The target is the HYR domain of human Sushi repeat-containing protein SRPX2.

Target sequence: VDIDPPKIRCPHSREKMAEPEKLTARVYWDPPLVKDSADGTITRVTLRGPEPGSHFPEGEHVIRYTAYDRAYNRASCKFIVKVQV

Starting minibinder: SRRNRFYKKFYKRQKKRLDELKDKVDKIDDNTSIDDVIDIIFELRNLIQNVKQNLEDVTDPKIKKKFKKLLKKAEKLLKKAEKLLKKLKAKQ

The predicted pose of the binder on its target:
């Protein structure tokens, strides 16, 4: 059945205060939770946005993950990294 | 200070999240789906991670104590949820 895309759950949106005497914060997160679809193994997960452990300036930063399965289905999720200065 | 004001508000938000997660864990029973329990565990790990990362920079001892107490409760709840998941998987 070709209509069952993979299921993906992004890390929870998170917030951090800039590091002392800095205008940025290092923010890390674990990989998204990816669940197999009915007809295929997950073959690839891609990231759009800064990588985990990057130094983020003030503001809200969108991180997007997309998972693909062997049956050419895909699913995406996103979350926000918020940094205050 | 501005930093301490942020941490106090952050603490309140995380405590509310933890209370909601505790209610979810307390409601886990034999009819709860494995996927739902996995999701609860994922949320708990995300909460713990966010609190730990902010705690690294906290200097106010009262705020630090609050963060550490919150982490202790969250980690205990996480272990409880992980045990429940193991039990549910054993029944499959």
């Amino acid at each position: 059945v070709d209509i069952d895309p993979p299921k993906i759950r992004c890390p929870h949106s998170r917030e951090k205060m800039a590091e002392p005497e800095k205008l940025t914060a290092r923010v890390y997160w674990d990989p998204p939770l990816v669940k197999d679809s009915a007809d295929g193994t997950i073959t690839r997960v891609t990231l759009r946005g800064p990588e985990p452990g990057s130094h983020f300036p003030e503001g809200e930063h969108v991180i997007r993950y997309t998972a693909y399965d062997r049956a050419y289905n895909r699913a995406s999720c996103k979350f926000i990294v918020k940094v205050q200065v | 200070s501005r930093r301490n004001r942020f941490y106090k508000k952050f603490y309140k938000r995380q405590k509310k999240r933890l209370d909601e997660l505790k209610d979810k864990v307390d409601k886990i029973d034999d009819n709860t789906s494995i996927d739902d329990v996995i999701d609860i565990i994922f949320e708990l790990r995300n909460l713990i991670q966010n609190v730990k990362q902010n705690l690294e920079d906290v200097t106010d001892p009262k705020i630090k104590k609050k963060f550490k107490k919150l982490l202790k409760k969250a980690e205990k709840l996480l272990k409880k949820a992980e045990k429940l998941l193991k039990k549910l998987k054993a029944k499959q």

Nothing here is measured in a lab: every structure and every effect comes from a computer prediction.

## Mutant 1: N50D+Q53W+N54W

We begin on binder helix 2 with N50D+Q53W+N54W. Both asparagines hydrogen-bond to the backbone of target E15, and the glutamine to that of target R26 and Y28. Computed binding goes down sharply, so the starting design remains our template. The mutant cannot be placed reliably on the target. Losing the amides that grip the backbone is a plausible cause, though we cannot single out one edit.

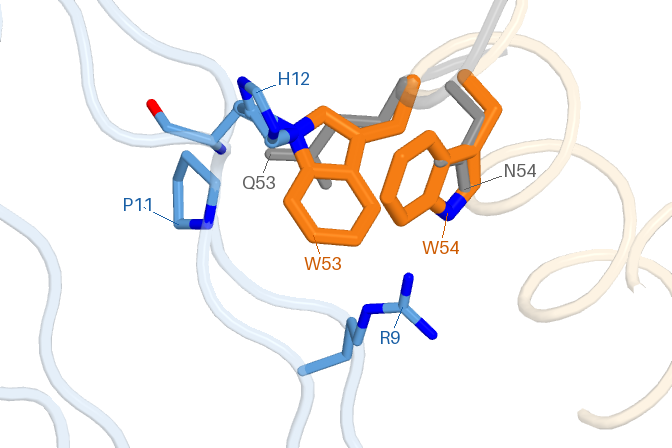
Q53W+N54W near target R9, P11 and H12, with the old binder overlaid on the new pose, old side chains gray, new ones orange and target residues blue. Only one of the repeated predictions is pictured each time, with dashes for its possible hydrogen bonds; the description keeps to bonds found in a majority of the models.

## Mutant 2: Q49L

Also on helix 2, Q49L replaces a glutamine that hydrogen-bonds to target R14 and D30 and rests against Y28 and W29. Predicted binding holds level, and we keep the template. Leucine touches only target W29, so perhaps nonpolar contact makes up for the missing hydrogen bonds.

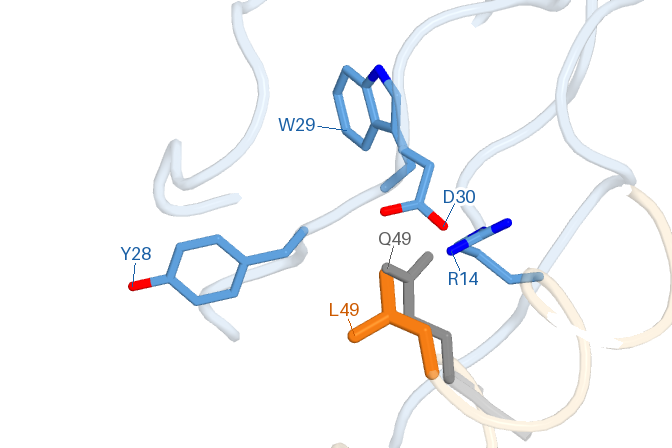
Q49L beside target R14, Y28, W29 and D30.

## Mutant 3: D39Q

Earlier in that helix, D39Q neutralizes an aspartate that forms a salt bridge with target R9. There is little predicted change, and the edit is set aside. Glutamine still lies against the arginine, which suggests that this charge pair is dispensable.

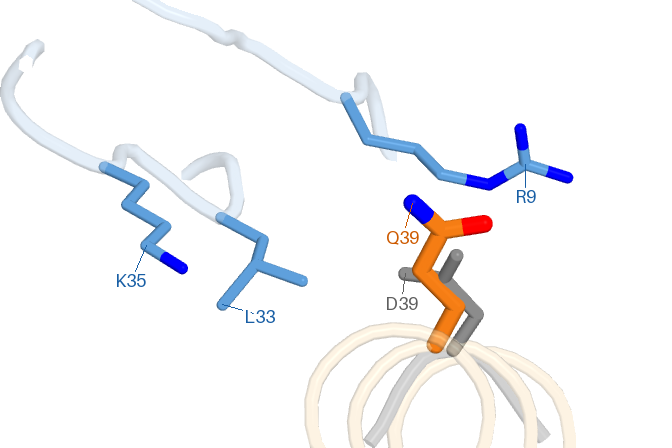
D39Q with target R9, L33 and K35.

## Mutant 4: R17Q

Now we cross to helix 1, where R17Q shortens an arginine that leans on target H12. The result is a large predicted loss, so the arginine stays. Glutamine finds no lasting partner, and binder R3 and F6 also lose contacts. The arginine's reach may help seat the whole helix in this template.

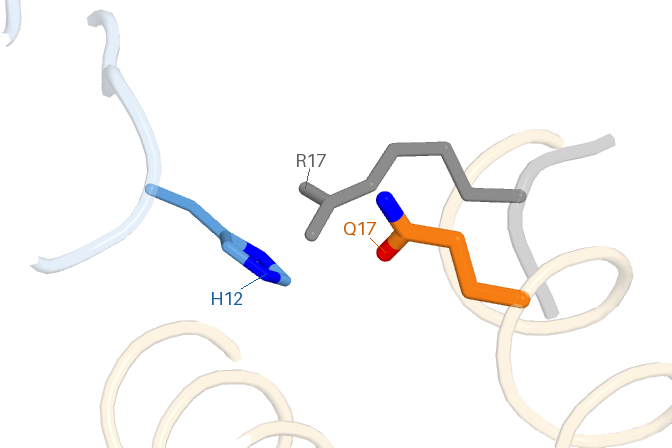
R17Q and target H12.

## Mutant 5: F42I

Back on helix 2, F42I removes an aromatic ring that spreads across target R9, C10, P11, P32 and L33. This edit is predicted to boost binding, and the mutant becomes our template. Isoleucine reaches only target R9 and L33, but binder D35 gains salt bridges to target K7 and R9. The smaller side chain may let the helix settle differently, although other contacts are given up in the exchange.

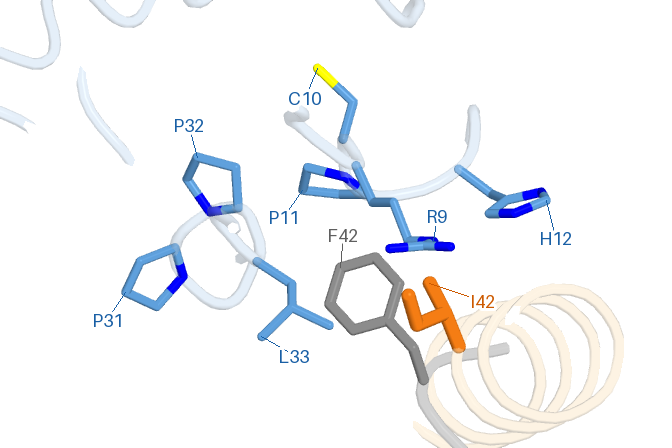
F42I among target R9, C10, P11, P32 and L33.

## Mutant 6: N46D

One turn along, N46D puts a charge in place of an asparagine that hydrogen-bonds to the backbone of target H12. Computed binding goes down, and the template stands. Aspartate forms a salt bridge with target R14, but the backbone bond disappears, as do the new bridges from binder D35. In this setting, the added charge pair apparently cannot cover those costs.

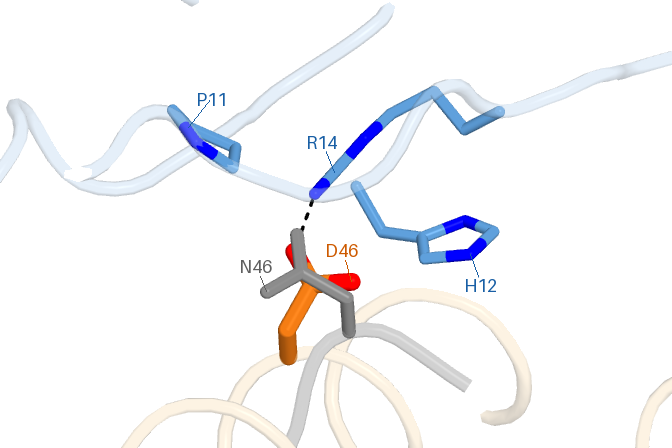
N46D next to target P11, H12 and R14.

## Mutant 7: F6L

On helix 1, F6L trims a ring nestled against target K16, M17 and Q84. This is probably a predicted loss, and we retain phenylalanine. Leucine still meets target M17 and Q84 but misses K16, so the broader ring may cover these strands better.

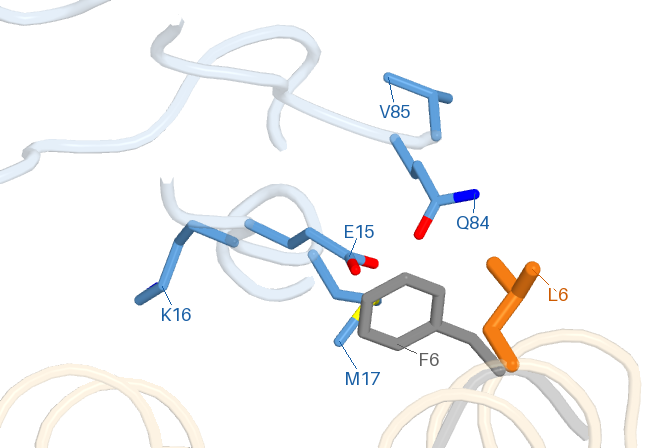
F6L against target K16, M17 and Q84.

## Mutant 8: E43D+N46D+Q49L

Next comes E43D+N46D+Q49L, along one face of helix 2. In the template, binder E43 touches target H12, N46 bonds to that histidine's backbone, and Q49 bonds to target R14. We get a slight predicted gain and carry all three edits forward.

Binder D43 now pairs with target R9, and binder L49 rests on target W29. Binder D46 bridges to target R14 while also holding the H12 backbone. Remember that N46D alone lowers computed binding. Its neighbors may let it make both interactions at once, but the credit belongs to the combination.

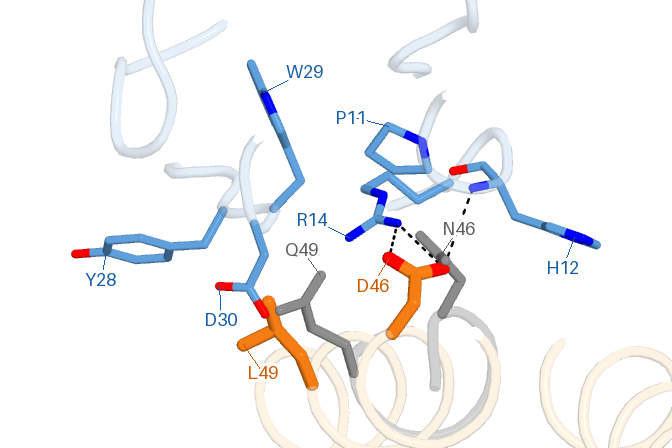
N46D+Q49L with target P11, H12, R14 and W29.

## Mutant 9: F67M

Over on helix 3, F67M changes a residue with no persistent target contact. The prediction hardly moves, and the template is unchanged. Methionine also stays clear of the target, which likely explains why this nonpolar swap matters so little.

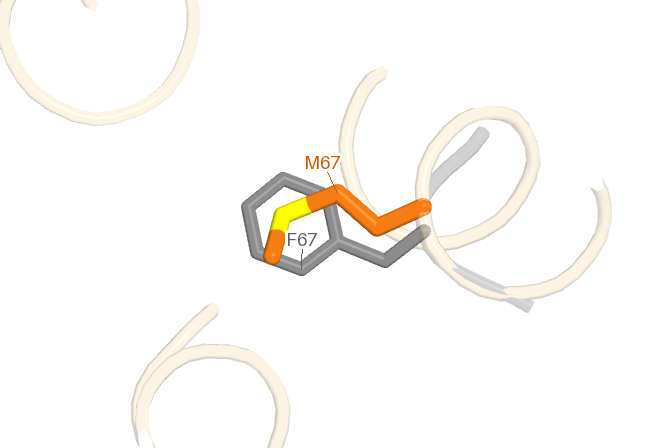
F67M, with no target residue near enough to draw.

## Mutant 10: D46Y

With D46Y, a bulky ring replaces the helix 2 aspartate that engages target P11, the H12 backbone and R14. The edit is predicted to diminish binding greatly, so we keep aspartate. Tyrosine lies against target C10 and P11 but makes neither polar interaction, and binder N54 loses its bond to the target E15 backbone. This spot seems to suit a compact polar group.

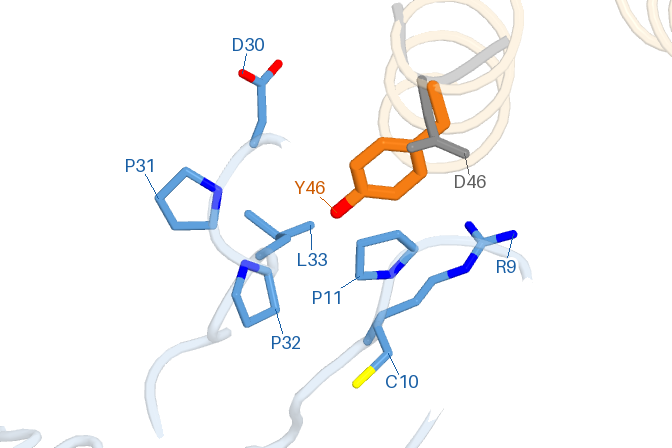
D46Y near target R9, C10, P11 and P32.

## Mutant 11: D39W

D39W also trades a helix 2 aspartate for a ring, this time one touching target R9 and paired with target K35. Computed binding stays about the same, and we leave the edit behind. Tryptophan stretches over target R9, L33 and K35, while binder D35 takes over the salt bridge. With glutamine tolerated too, position 39 looks permissive.

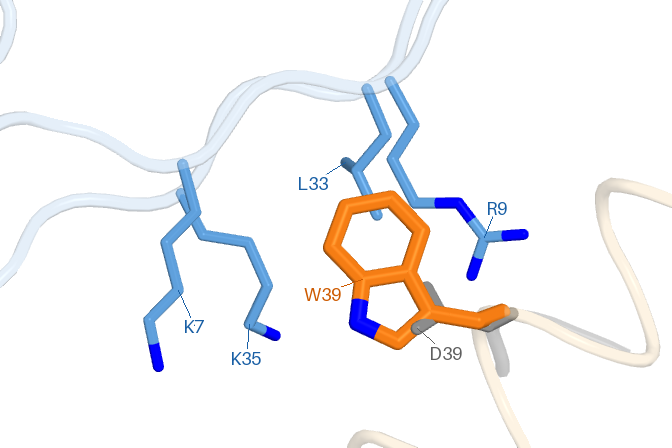
D39W beside target K7, R9, L33 and K35.

## Mutant 12: R2S+R13N+R17T

R2S+R13N+R17T removes three arginines from helix 1. In order, they bond to the backbone of target V85, pair with target E15 and touch target H12. The outcome is a predicted loss, and the arginines remain. None of the shorter replacements keeps hold of the target. Length and positive charge probably both matter, though we cannot separate the three contributions.

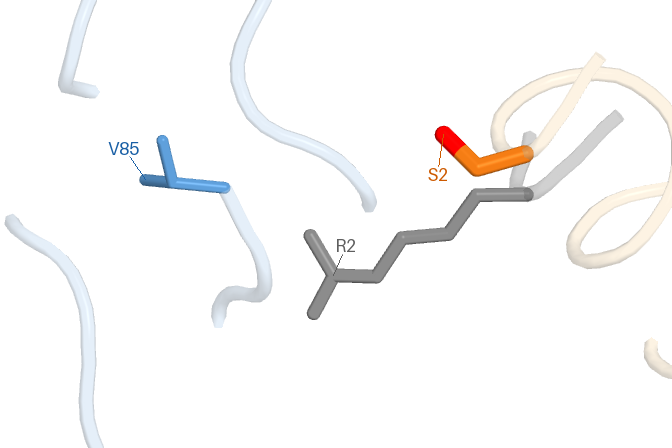
R2S and target V85.

## Mutant 13: R45K

R45K exchanges one positive residue for another on helix 2, where the arginine has no regular partner on the target. The predicted effect is neutral, so the template stays. Lysine has no such partner either, consistent with a position outside the binding face.

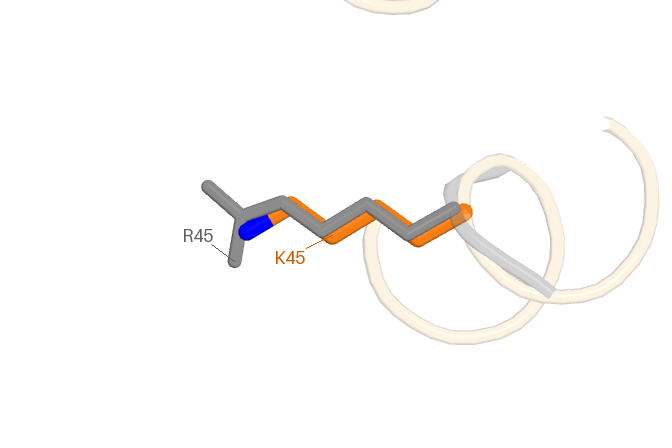
R45K, with no target residue within drawing range.

## Mutant 14: D43E+L49Q+Q92A

D43E+L49Q+Q92A restores two original helix 2 residues and alters the binder's tail. Going in, binder D43 pairs with target R9, L49 touches target W29, and Q92 has no stable contact. Computed binding goes down steeply, and we adopt none of these edits.

Glutamate still pairs with target R9, and glutamine bonds to target R14 and D30. Yet binder D46 loses target P11 and the H12 backbone bond. This echoes N46D alone and suggests that D46 depends on D43, L49 or both, although the tail edit is not ruled out.

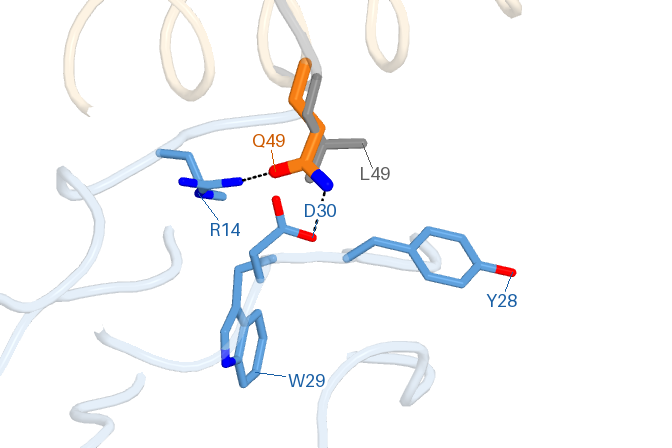
L49Q among target R14, Y28, W29 and D30.

## Mutant 15: I42F

I42F returns the ring to helix 2, where isoleucine now touches only target L33. Computed binding goes up, and this mutant becomes the template. Phenylalanine again spans target R9, C10, P11, P32 and L33, a plausible fit because aromatic rings sit well against prolines. Notice that the opposite edit also gives a predicted gain, in the starting design. The intervening edits at binder positions 43, 46 and 49 presumably change which shape fits, though the contacts do not show how.

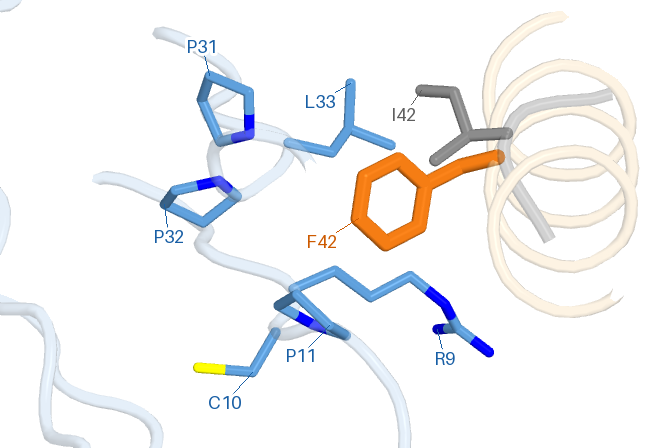
I42F against target R9, C10, P11, P32 and L33.

## Mutant 16: R3K

Near the start of helix 1, R3K replaces an arginine that touches target M17 and P20 and bonds to the A18 backbone. Predicted binding is essentially unchanged, and we stay with arginine. Lysine keeps only the contact with target M17, so the others appear to add little here.

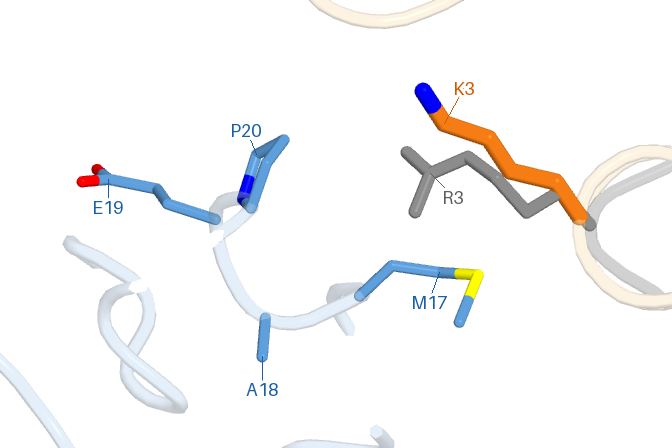
R3K with target M17, A18, E19 and P20.

## Mutant 17: D35E

At the start of helix 2, D35E lengthens an aspartate that touches target K35 and shares a backbone hydrogen bond with it. We see no clear predicted gain or loss, and the template holds. Glutamate keeps those contacts and adds salt bridges to target K7 and K35. Such pairs may be worth little when water competes for them.

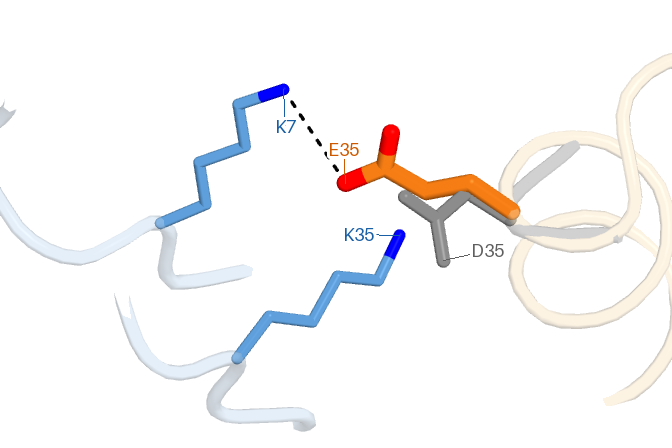
D35E near target K7 and K35.

## What the predictions favor

The best design is mutant 15, which differs from the start by E43D+N46D+Q49L. It shows a large predicted gain overall, with a confidently modelled interface.

Final sequence: SRRNRFYKKFYKRQKKRLDELKDKVDKIDDNTSIDDVIDIIFDLRDLILNVKQNLEDVTDPKIKKKFKKLLKKAEKLLKKAEKLLKKLKAKQ

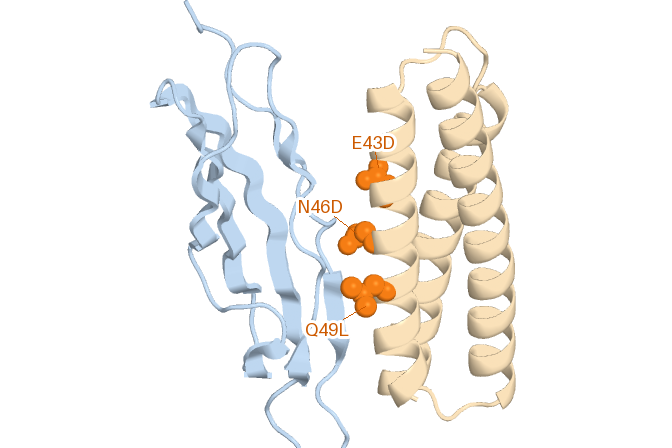
The whole final complex, with the target pale blue, the binder pale orange and side chains that differ from the start as orange spheres.

So what does this target want? On binder helix 2, the predictions favor a compact acid at 46, reaching target R14 and the H12 backbone, together with aspartate at 43 facing target R9 and leucine at 49 on target W29. With that set in place, they prefer phenylalanine to isoleucine at 42, over the target's proline-rich patch. They also favor keeping the amides at 50, 53 and 54 as a group, with the last two bonding to the target backbone.

On helix 1, the predictions favor long, positive side chains, most clearly arginine at 17 beside target H12 and possibly those at 2 and 13. An aromatic ring is probably preferred at 6. Binder positions 3, 35, 39, 45 and 67 tolerate the replacements tried, and extra contacts alone do not ensure a predicted gain. The things to avoid are a bulky ring at 46, swapping the amide group for charge and bulk, shortening the arginines at 2, 13 and 17 together, and separating D46 from its companions at 43 and 49.